The starting design is an 80-residue minibinder modelled against a LytR/AlgR family response regulator transcription factor from Runella, possibly just one domain of that protein.

Target sequence: MKVLPPPAWPLRADPSVPIHKIVYFEGASNYTILRFADGTKTVCSKTLKRFEECLPAEEFVRINKTYLIRRDYIQTHLSKSEILLQNGLRLKVARRRKV

Starting design: SNAALMRALRVIDKAIKRFKKAAGSDKRLKRRAKKELRRVIKRILRRYGFNPDDFNLDDMVDKIDNDDDDADDFFGDDNN

In silico complex, binder last:
């Protein structure tokens, strides 16, 4: 079963990316690493901003210049400026961002 | 490693620019260039120890179509 991409999704619809399985995006220069729930990843030549622009803010949050996180993948807020992801990754939240 | 990934991506970006320049605006040359560029990218990735299946190769070779680069994605909205 194929899931249609969001409007303005920057990648080709075929082959489809399992977007509902993406747990976070990680920026690496002008590339973005898509990280999936099953531990796999795909590296794409689109910037993190391109993905942020087409995803619902109620589902994904840009926490700093490097990370765009699915909100329900956040295990806990360690402080105002730091979150813990379900995979154990601890990330800083930029001062102007509210998670 | 992340350092190896960044090195591989820099080499790949140089290859993309080279193929894009060589193909110019000629549709036939672009099609040919995409096929060869895909092979080149796979070779670079394997050299650096990466599995090409972890990369969206279609997305990468499509840069030959003169898709404007978002290279200057500014993250400055968090720099206070």
């Amino acid at each position: 079963m194929k899931v249609l991409p969001p409007p303005a999704w920057p990648l080709r619809a075929d082959p489809s990316v399992p977007i509902h399985k993406i747990v976070y995006f990680e920026g690496a220069s002008n590339y973005t690493i898509l990280r999936f729930a099953d531990g796999t990843k795909t590296v794409c030549s689109k910037t993190l901003k391109r993905f942020e622009e087409c995803l619902p803010a109620e589902e994904f949050v840009r926490i700093n210049k490097t990370y765009l996180i699915r909100r329900d993948y956040i295990q806990t807020h360690l402080s105002k400026s730091e979150i813990l992801l379900q995979n154990g990754l601890r990330l800083k939240v930029a001062r102007r961002r509210k998670v | 490693s992340n350092a190896a990934l960044m090195r591989a991506l820099r080499v790949i970006d140089k290859a993309i620019k080279r193929f894009k320049k060589a193909a110019g605006s000629d549709k036939r040359l672009k099609r040919r260039a995409k096929k060869e560029l895909r092979r080149v990218i796979k070779r670079i990735l394997r050299r650096y120890g990466f599995n090409p299946d972890d990369f969206n190769l279609d997305d990468m070779v499509d840069k030959i179509d003169n898709d404007d680069d978002d290279a200057d994605d500014f993250f400055g909205d968090d720099n206070n």

The binder's first helix lies against the target's A28, S29 and Y31. A binder loop, D54 to N56, forms backbone hydrogen bonds with the target strand at V43. The third helix meets the target's R12, S45 and K46, and an acidic tail reaches toward its T47, K49, R50 and R97.

All structures and outcomes here are computed, and none has been checked by experiment. Every replacement is in the binder, and each variant is compared with the parent sequence, the best design up to that point.

## L9I, D59Y and D70H

What happens when L9I, D59Y and D70H are made together?

Prediction: The variant is predicted to bind far worse. In the parent, L9 rests on the target's Y31, D59 hydrogen-bonds to its S45 and pairs with K46, and D70 pairs with R50. Removing both acids may be costly on this basic surface, but the variant has no reliable placement, and the replacements cannot be judged separately.

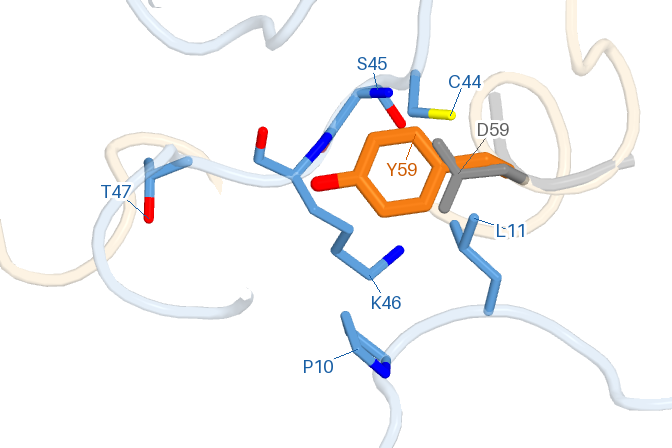
D59Y laid onto the parent's pose near the target's L11, S45 and K46, with the old side chain gray, the new one orange and target residues blue. Dashes in these pictures mark polar contacts in a single prediction; only those that persist from model to model count as bonds in the text.

## L5V

How does L5V, in the first helix, affect the design?

Prediction: It is expected to hurt. Leucine only grazes the target's I33, and valine makes no steady contact. Valine is shorter and less suited to helices, either of which could contribute.

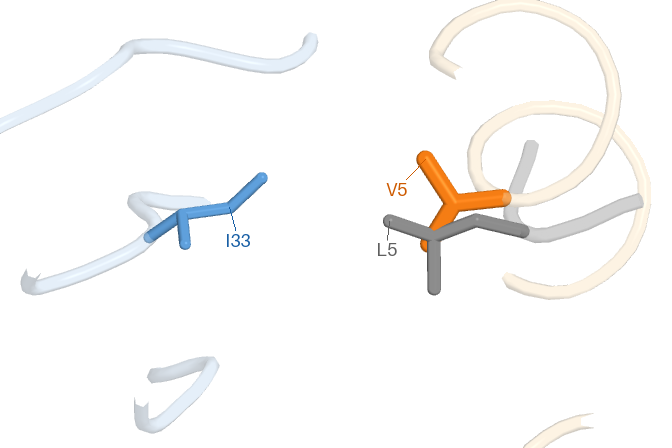
L5V beside the target's I33.

## N80Q

Does N80Q matter at the end of the tail?

Prediction: Binding is expected to stay about the same. Asparagine brushes the target's R95, while glutamine finds no lasting partner. The binder's D77 gains a salt bridge with R95, with no net benefit.

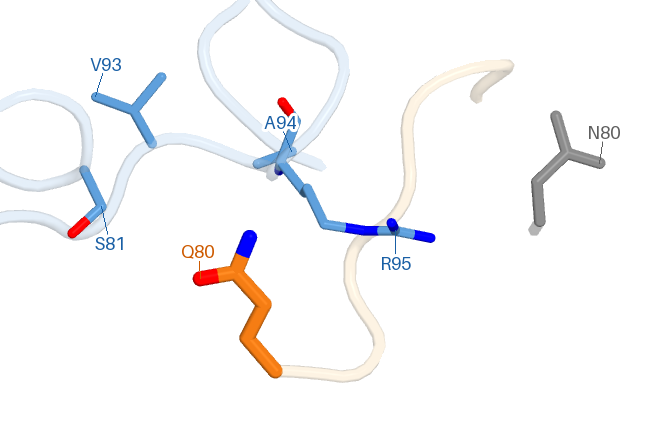
N80Q near the target's A94 and R95, with the old binder laid onto the new pose.

## D73W

What does D73W do in the tail?

Prediction: This variant comes out behind. Aspartate hydrogen-bonds to the target's T47 and lies against K49. Tryptophan keeps neither contact and the binder shifts, suggesting that a bulky ring fits this polar patch poorly.

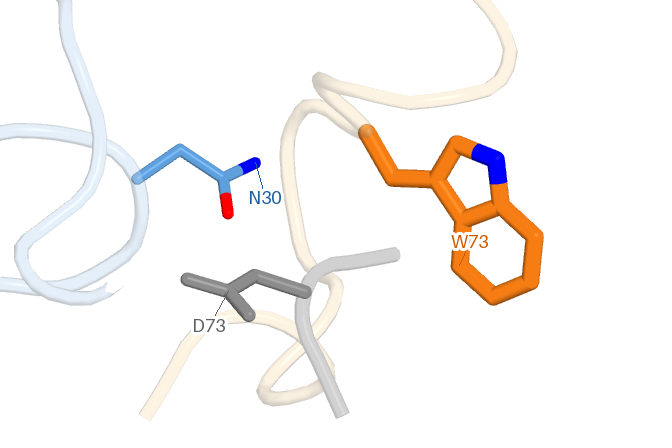
D73W near the target's N30, with the old binder laid onto the new pose.

## D13N

Does the first helix notice D13N?

Prediction: No real change in binding is expected. Asparagine keeps the hydrogen bond and packing with the target's Y31 and adds a hydrogen bond to N30. A neutral polar group seems to serve as well as a charge here.

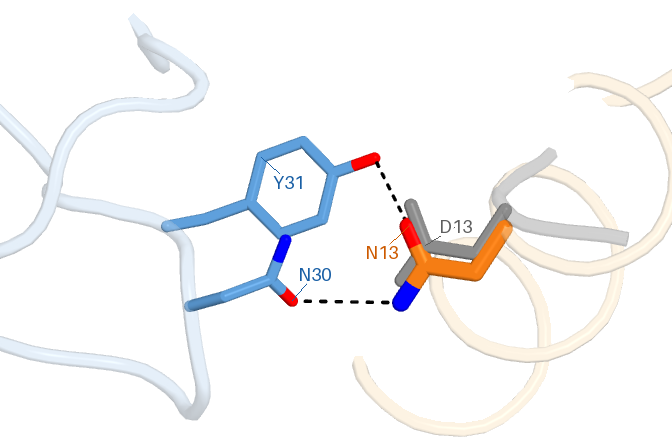
D13N with the target's N30 and Y31.

## K63R

How does K63R fare in the third helix?

Prediction: It comes out level with the parent. Lysine lies against the target's S45, whereas arginine hydrogen-bonds to both S45 and Y31. The binder's D59 gives up some of its own bonding to S45, so the gain may be only a trade.

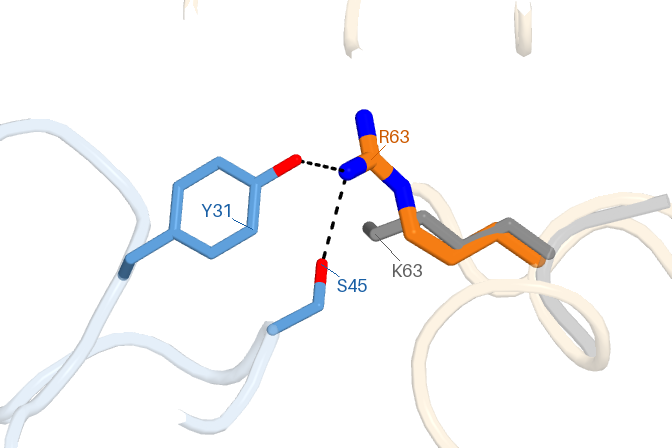
K63R with the target's Y31 and S45.

## N56R, D73E and F75T

What follows from combining N56R, D73E and F75T?

Prediction: This is expected to be a much weaker binder. In the parent, N56 bonds through its backbone to the target's V43, D73 bonds to T47, and F75 has no steady partner. Arginine may crowd the strand pairing, but no dependable pose emerges to support that guess.

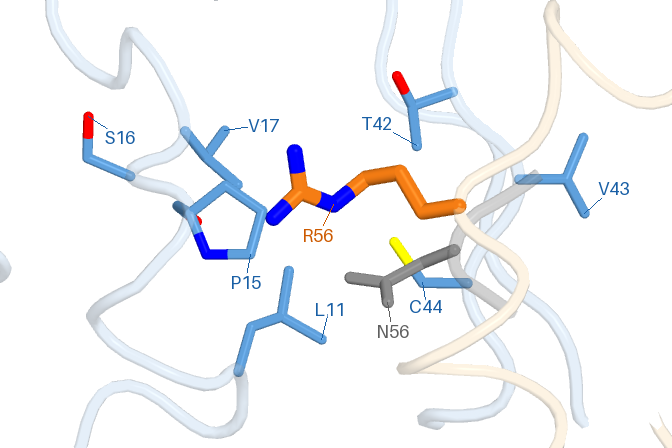
N56R laid onto the parent's pose beside the target's T42, V43 and C44.

## L5Y, L9F and D54N

What do L5Y, L9F and D54N do together?

Prediction: The design is expected to bind about as well as before. Where L5 grazed the target's I33, tyrosine covers I33 and V43 and hydrogen-bonds to K41. F9 keeps the contact with the target's Y31 and adds V43, while N54 preserves the backbone bond to V43. There is apparently room for aromatic rings, though the added contacts bring this combination no advantage.

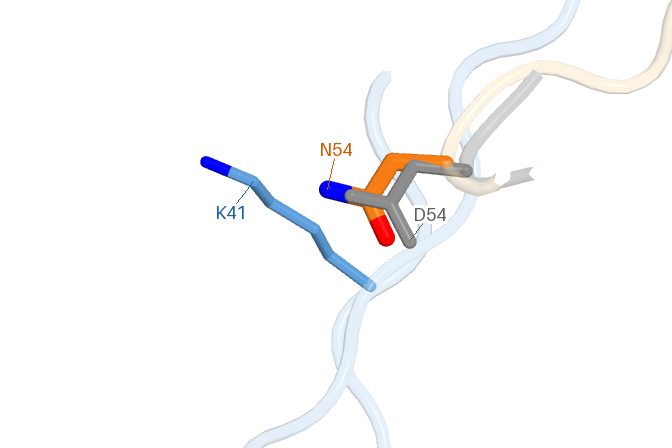
D54N beside the target's K41.

## F55Y, D62E and F75A

Where do F55Y, D62E and F75A leave the design?

Prediction: It falls far behind. Y55 still sits on the target's V43, but E62 loses the salt bridge to R12, and A75 only skims R97, where F75 had no steady contact. The binder shifts, parting its D13 from the target's Y31 and its M6 from S29. Even conservative replacements can together unsettle a pose.

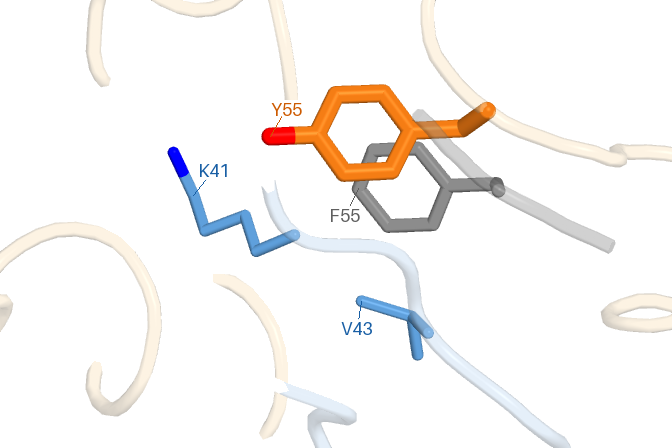
F55Y with the target's K41 and V43.

## D77E

What is the effect of lengthening a tail acid with D77E?

Prediction: Expected binding is essentially unchanged. Aspartate forms a salt bridge with the target's R97, while glutamate lies against K65 and A94 instead. The tail seems able to swap partners on this basic surface.

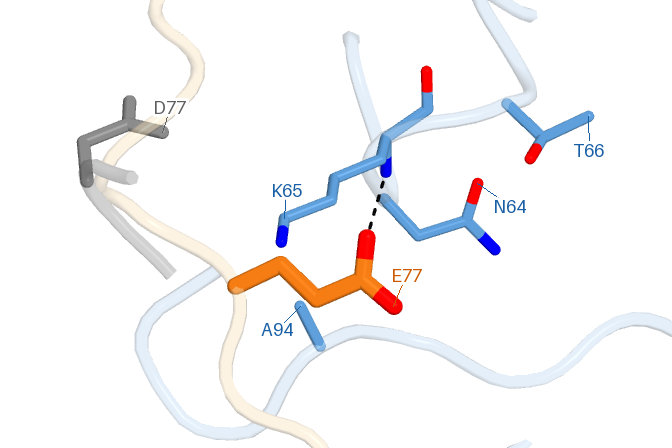
D77E near the target's K65 and A94, with the old binder laid onto the new pose.

## M6L, D59H and D73F

How does the binder respond to M6L, D59H and D73F?

Prediction: It is predicted to bind much worse, and its position becomes uncertain. The parent's M6 covers the target's A28 and S29, D59 engages S45 and K46, and D73 bonds to T47. This is another steep drop involving D59, which hints that its small, charged side chain matters, although other replacements accompany it both times.

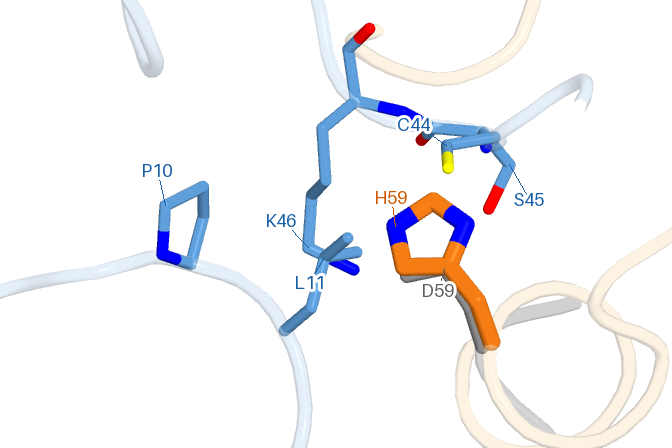
D59H laid onto the parent's pose near the target's L11, S45 and K46.

## D58E, M60N and D77E

What comes of D58E, M60N and D77E?

Prediction: They are expected to hurt badly, leaving no trustworthy pose. In the parent, D58 pairs with the target's R12, M60 rests on Y31, and D77 pairs with R97. D77E was neutral alone, so suspicion falls on the other two. Polar asparagine may be a poor substitute for methionine against an aromatic ring.

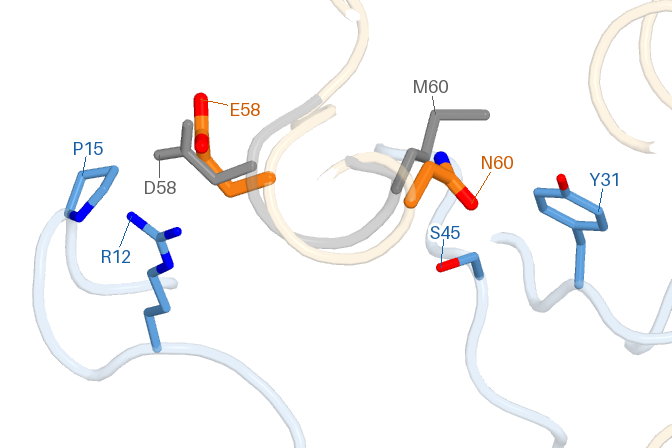
M60N and D58E laid onto the parent's pose near the target's R12 and Y31.

## D62P, D78M and N80A

What if the binder carries D62P, D78M and N80A?

Prediction: A far weaker binder is expected, with no settled placement. The parent's D62 pairs with the target's R12, while D78 brushes A94 and R96, and N80 brushes R95. Proline removes that charge and could distort the third helix, a plausible cause that is not tested alone.

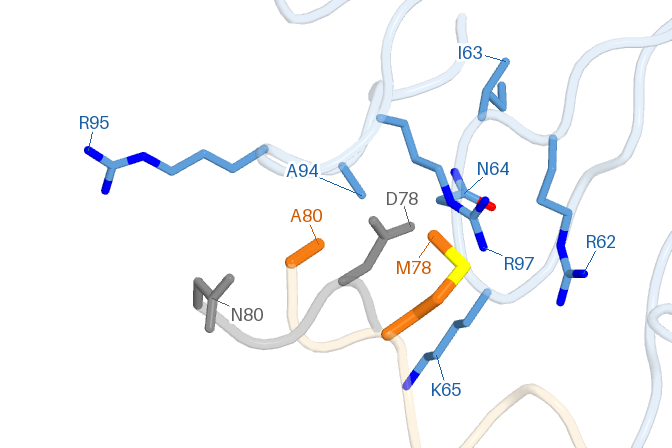
D78M and N80A near the target's A94, R95 and R97.

## D70N

What does neutralizing a tail acid with D70N do?

Prediction: It is expected neither to help nor to hurt. The salt bridge to the target's R50 disappears, and asparagine only skims N30 and T47. The binder's D69 moves against T47 and its D77 pairs with R95, perhaps compensating.

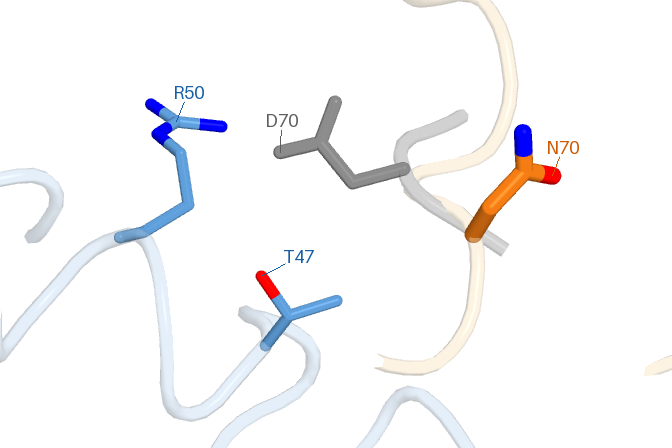
D70N with the target's T47 and R50.

## D70S, D73N and F75R

How do D70S, D73N and F75R play out?

Prediction: The variant is predicted to bind better, and it becomes the parent sequence. S70 gives up the salt bridge to the target's R50 and only grazes T47 and K49. N73 loses its hold on T47 and K49, and R75, replacing an unengaged phenylalanine, sits near the like-charged R96.

None of that explains a gain, but the neighbors may. The binder's D69 now hydrogen-bonds to the backbone of the target's T47, and its D72 lies against K49. The tail may have found a better arrangement, with credit going to the set as a whole.

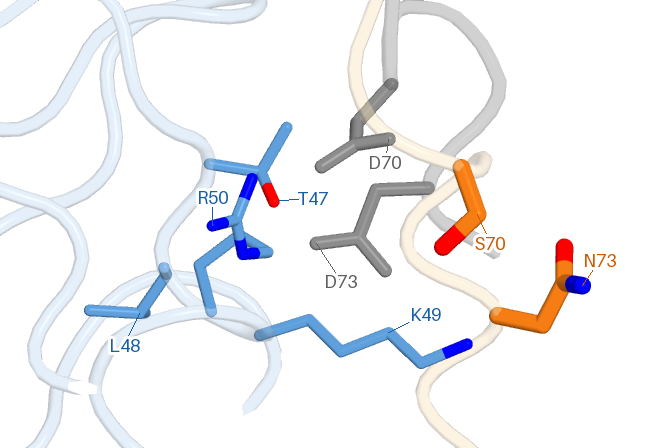
D70S and D73N beside the target's T47, K49 and R50.

## K63T, F74Y and D77E

What do K63T, F74Y and D77E do to this parent?

Prediction: The variant comes out far behind. The parent's F74 nestles among the target's R62, N64, K65, A94 and R97, but tyrosine keeps only K65. T63 retains just a trace of lysine's contact with the target's S45, and E77 leaves A94 to brush R96. The pose shifts, and the binder's D54 and D69 lose the target's K41 and T47, respectively. The tyrosine hydroxyl may not fit, though the shorter T63 could also contribute.

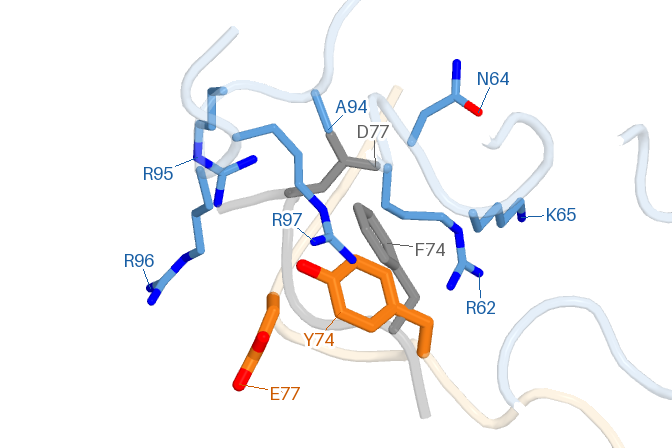
F74Y and D77E near the target's R62, N64, K65, A94 and R96.

## L5A, D54E and F55Y

How does the design handle L5A, D54E and F55Y?

Prediction: Binding is expected to be much worse, and the model cannot place the variant reliably. The parent's L5 grazes the target's I33, D54 pairs with K41 and bonds to the V43 backbone, and F55 rests on V43. Shortening L5 hurt before, and F55Y appeared in another large drop, so there is more than one suspect.

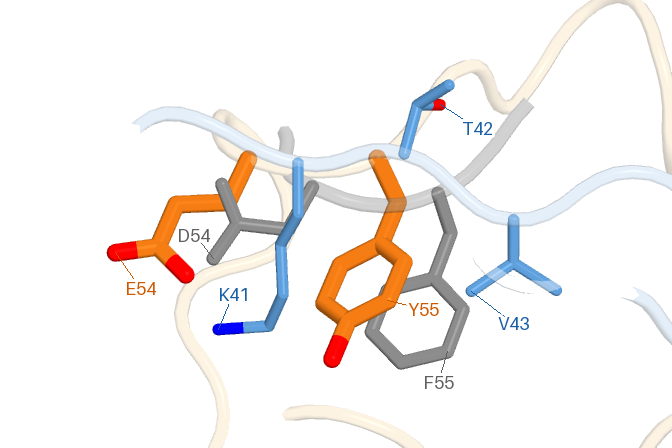
F55Y and D54E with the target's K41, T42 and V43.

## M60I

What does M60I do in the third helix?

Prediction: It is expected to be a stronger binder and is carried forward. Isoleucine rests on the target's Y31 just as methionine does, while the binder's D58 loses its salt bridge to R12. These contacts do not explain the gain, though a stiffer hydrophobic side chain may sit more snugly against the ring.

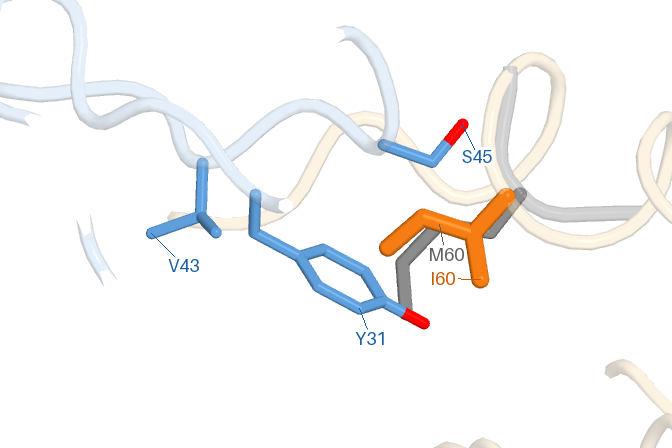
M60I with the target's Y31, V43 and S45.

## D53A, D67P and N80Q

What changes with D53A, D67P and N80Q?

Prediction: The variant comes out about even, so the parent stays. Loop positions 53 and 67 have no steady target contact before or after, and Q80 loses asparagine's faint touch on the target's K65 and K92. The binder's D78 gains a salt bridge to R96 without a clear benefit.

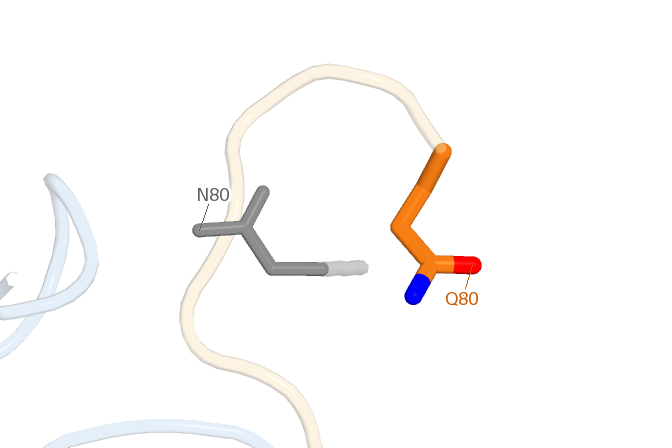
N80Q, with the old binder laid onto the new pose and no target residue close enough to be drawn.

## The resulting design

The best design carries M60I, D70S, D73N and F75R. It is predicted to bind better than the start, and its interface is modelled with confidence.

Final sequence: SNAALMRALRVIDKAIKRFKKAAGSDKRLKRRAKKELRRVIKRILRRYGFNPDDFNLDDIVDKIDNDDDSADNFRGDDNN

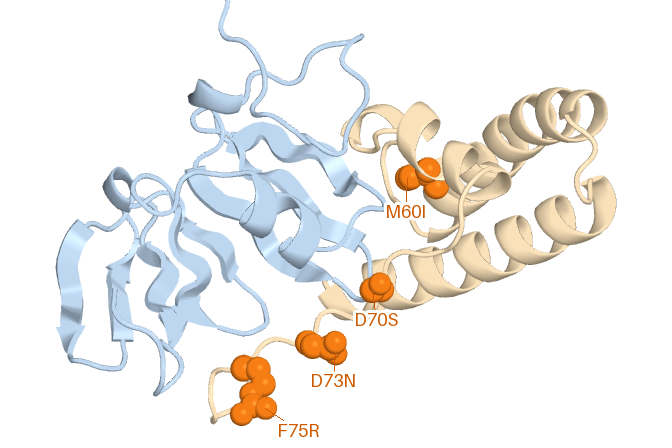
The whole final complex, with the target pale blue, the binder pale orange and side chains that differ from the start as orange spheres.

## What this target wants

The predictions favor hydrophobic cover for the target's Y31, I33 and V43, supplied by the binder's L9, I60, L5 and F55, with M6 over the target's A28 and S29. Isoleucine at binder position 60 is the only gain traced to a single replacement. Position 13 accepts aspartate or asparagine for hydrogen bonding to the target's Y31, and binder positions 54 and 56 pair with the V43 backbone.

Around that patch, the favored design keeps acids facing basic target residues: D54 at K41, D59 at S45 and K46, and D62 at R12. Lysine or arginine suits binder position 63. In the tail, D69, D72 and D77 pair with the target's R50, R62 and R96, respectively, and F74 sits among R62, N64, K65, A94 and R97. Binder positions 70 and 73 can do without a charge, and extra contacts alone do not ensure better predicted binding.

The predictions argue against valine at binder position 5 and tryptophan at 73. With less certainty, because these changes only came in groups, they also discourage rings at 59, a polar residue at 60, replacing D62, and tyrosine at 55 or 74.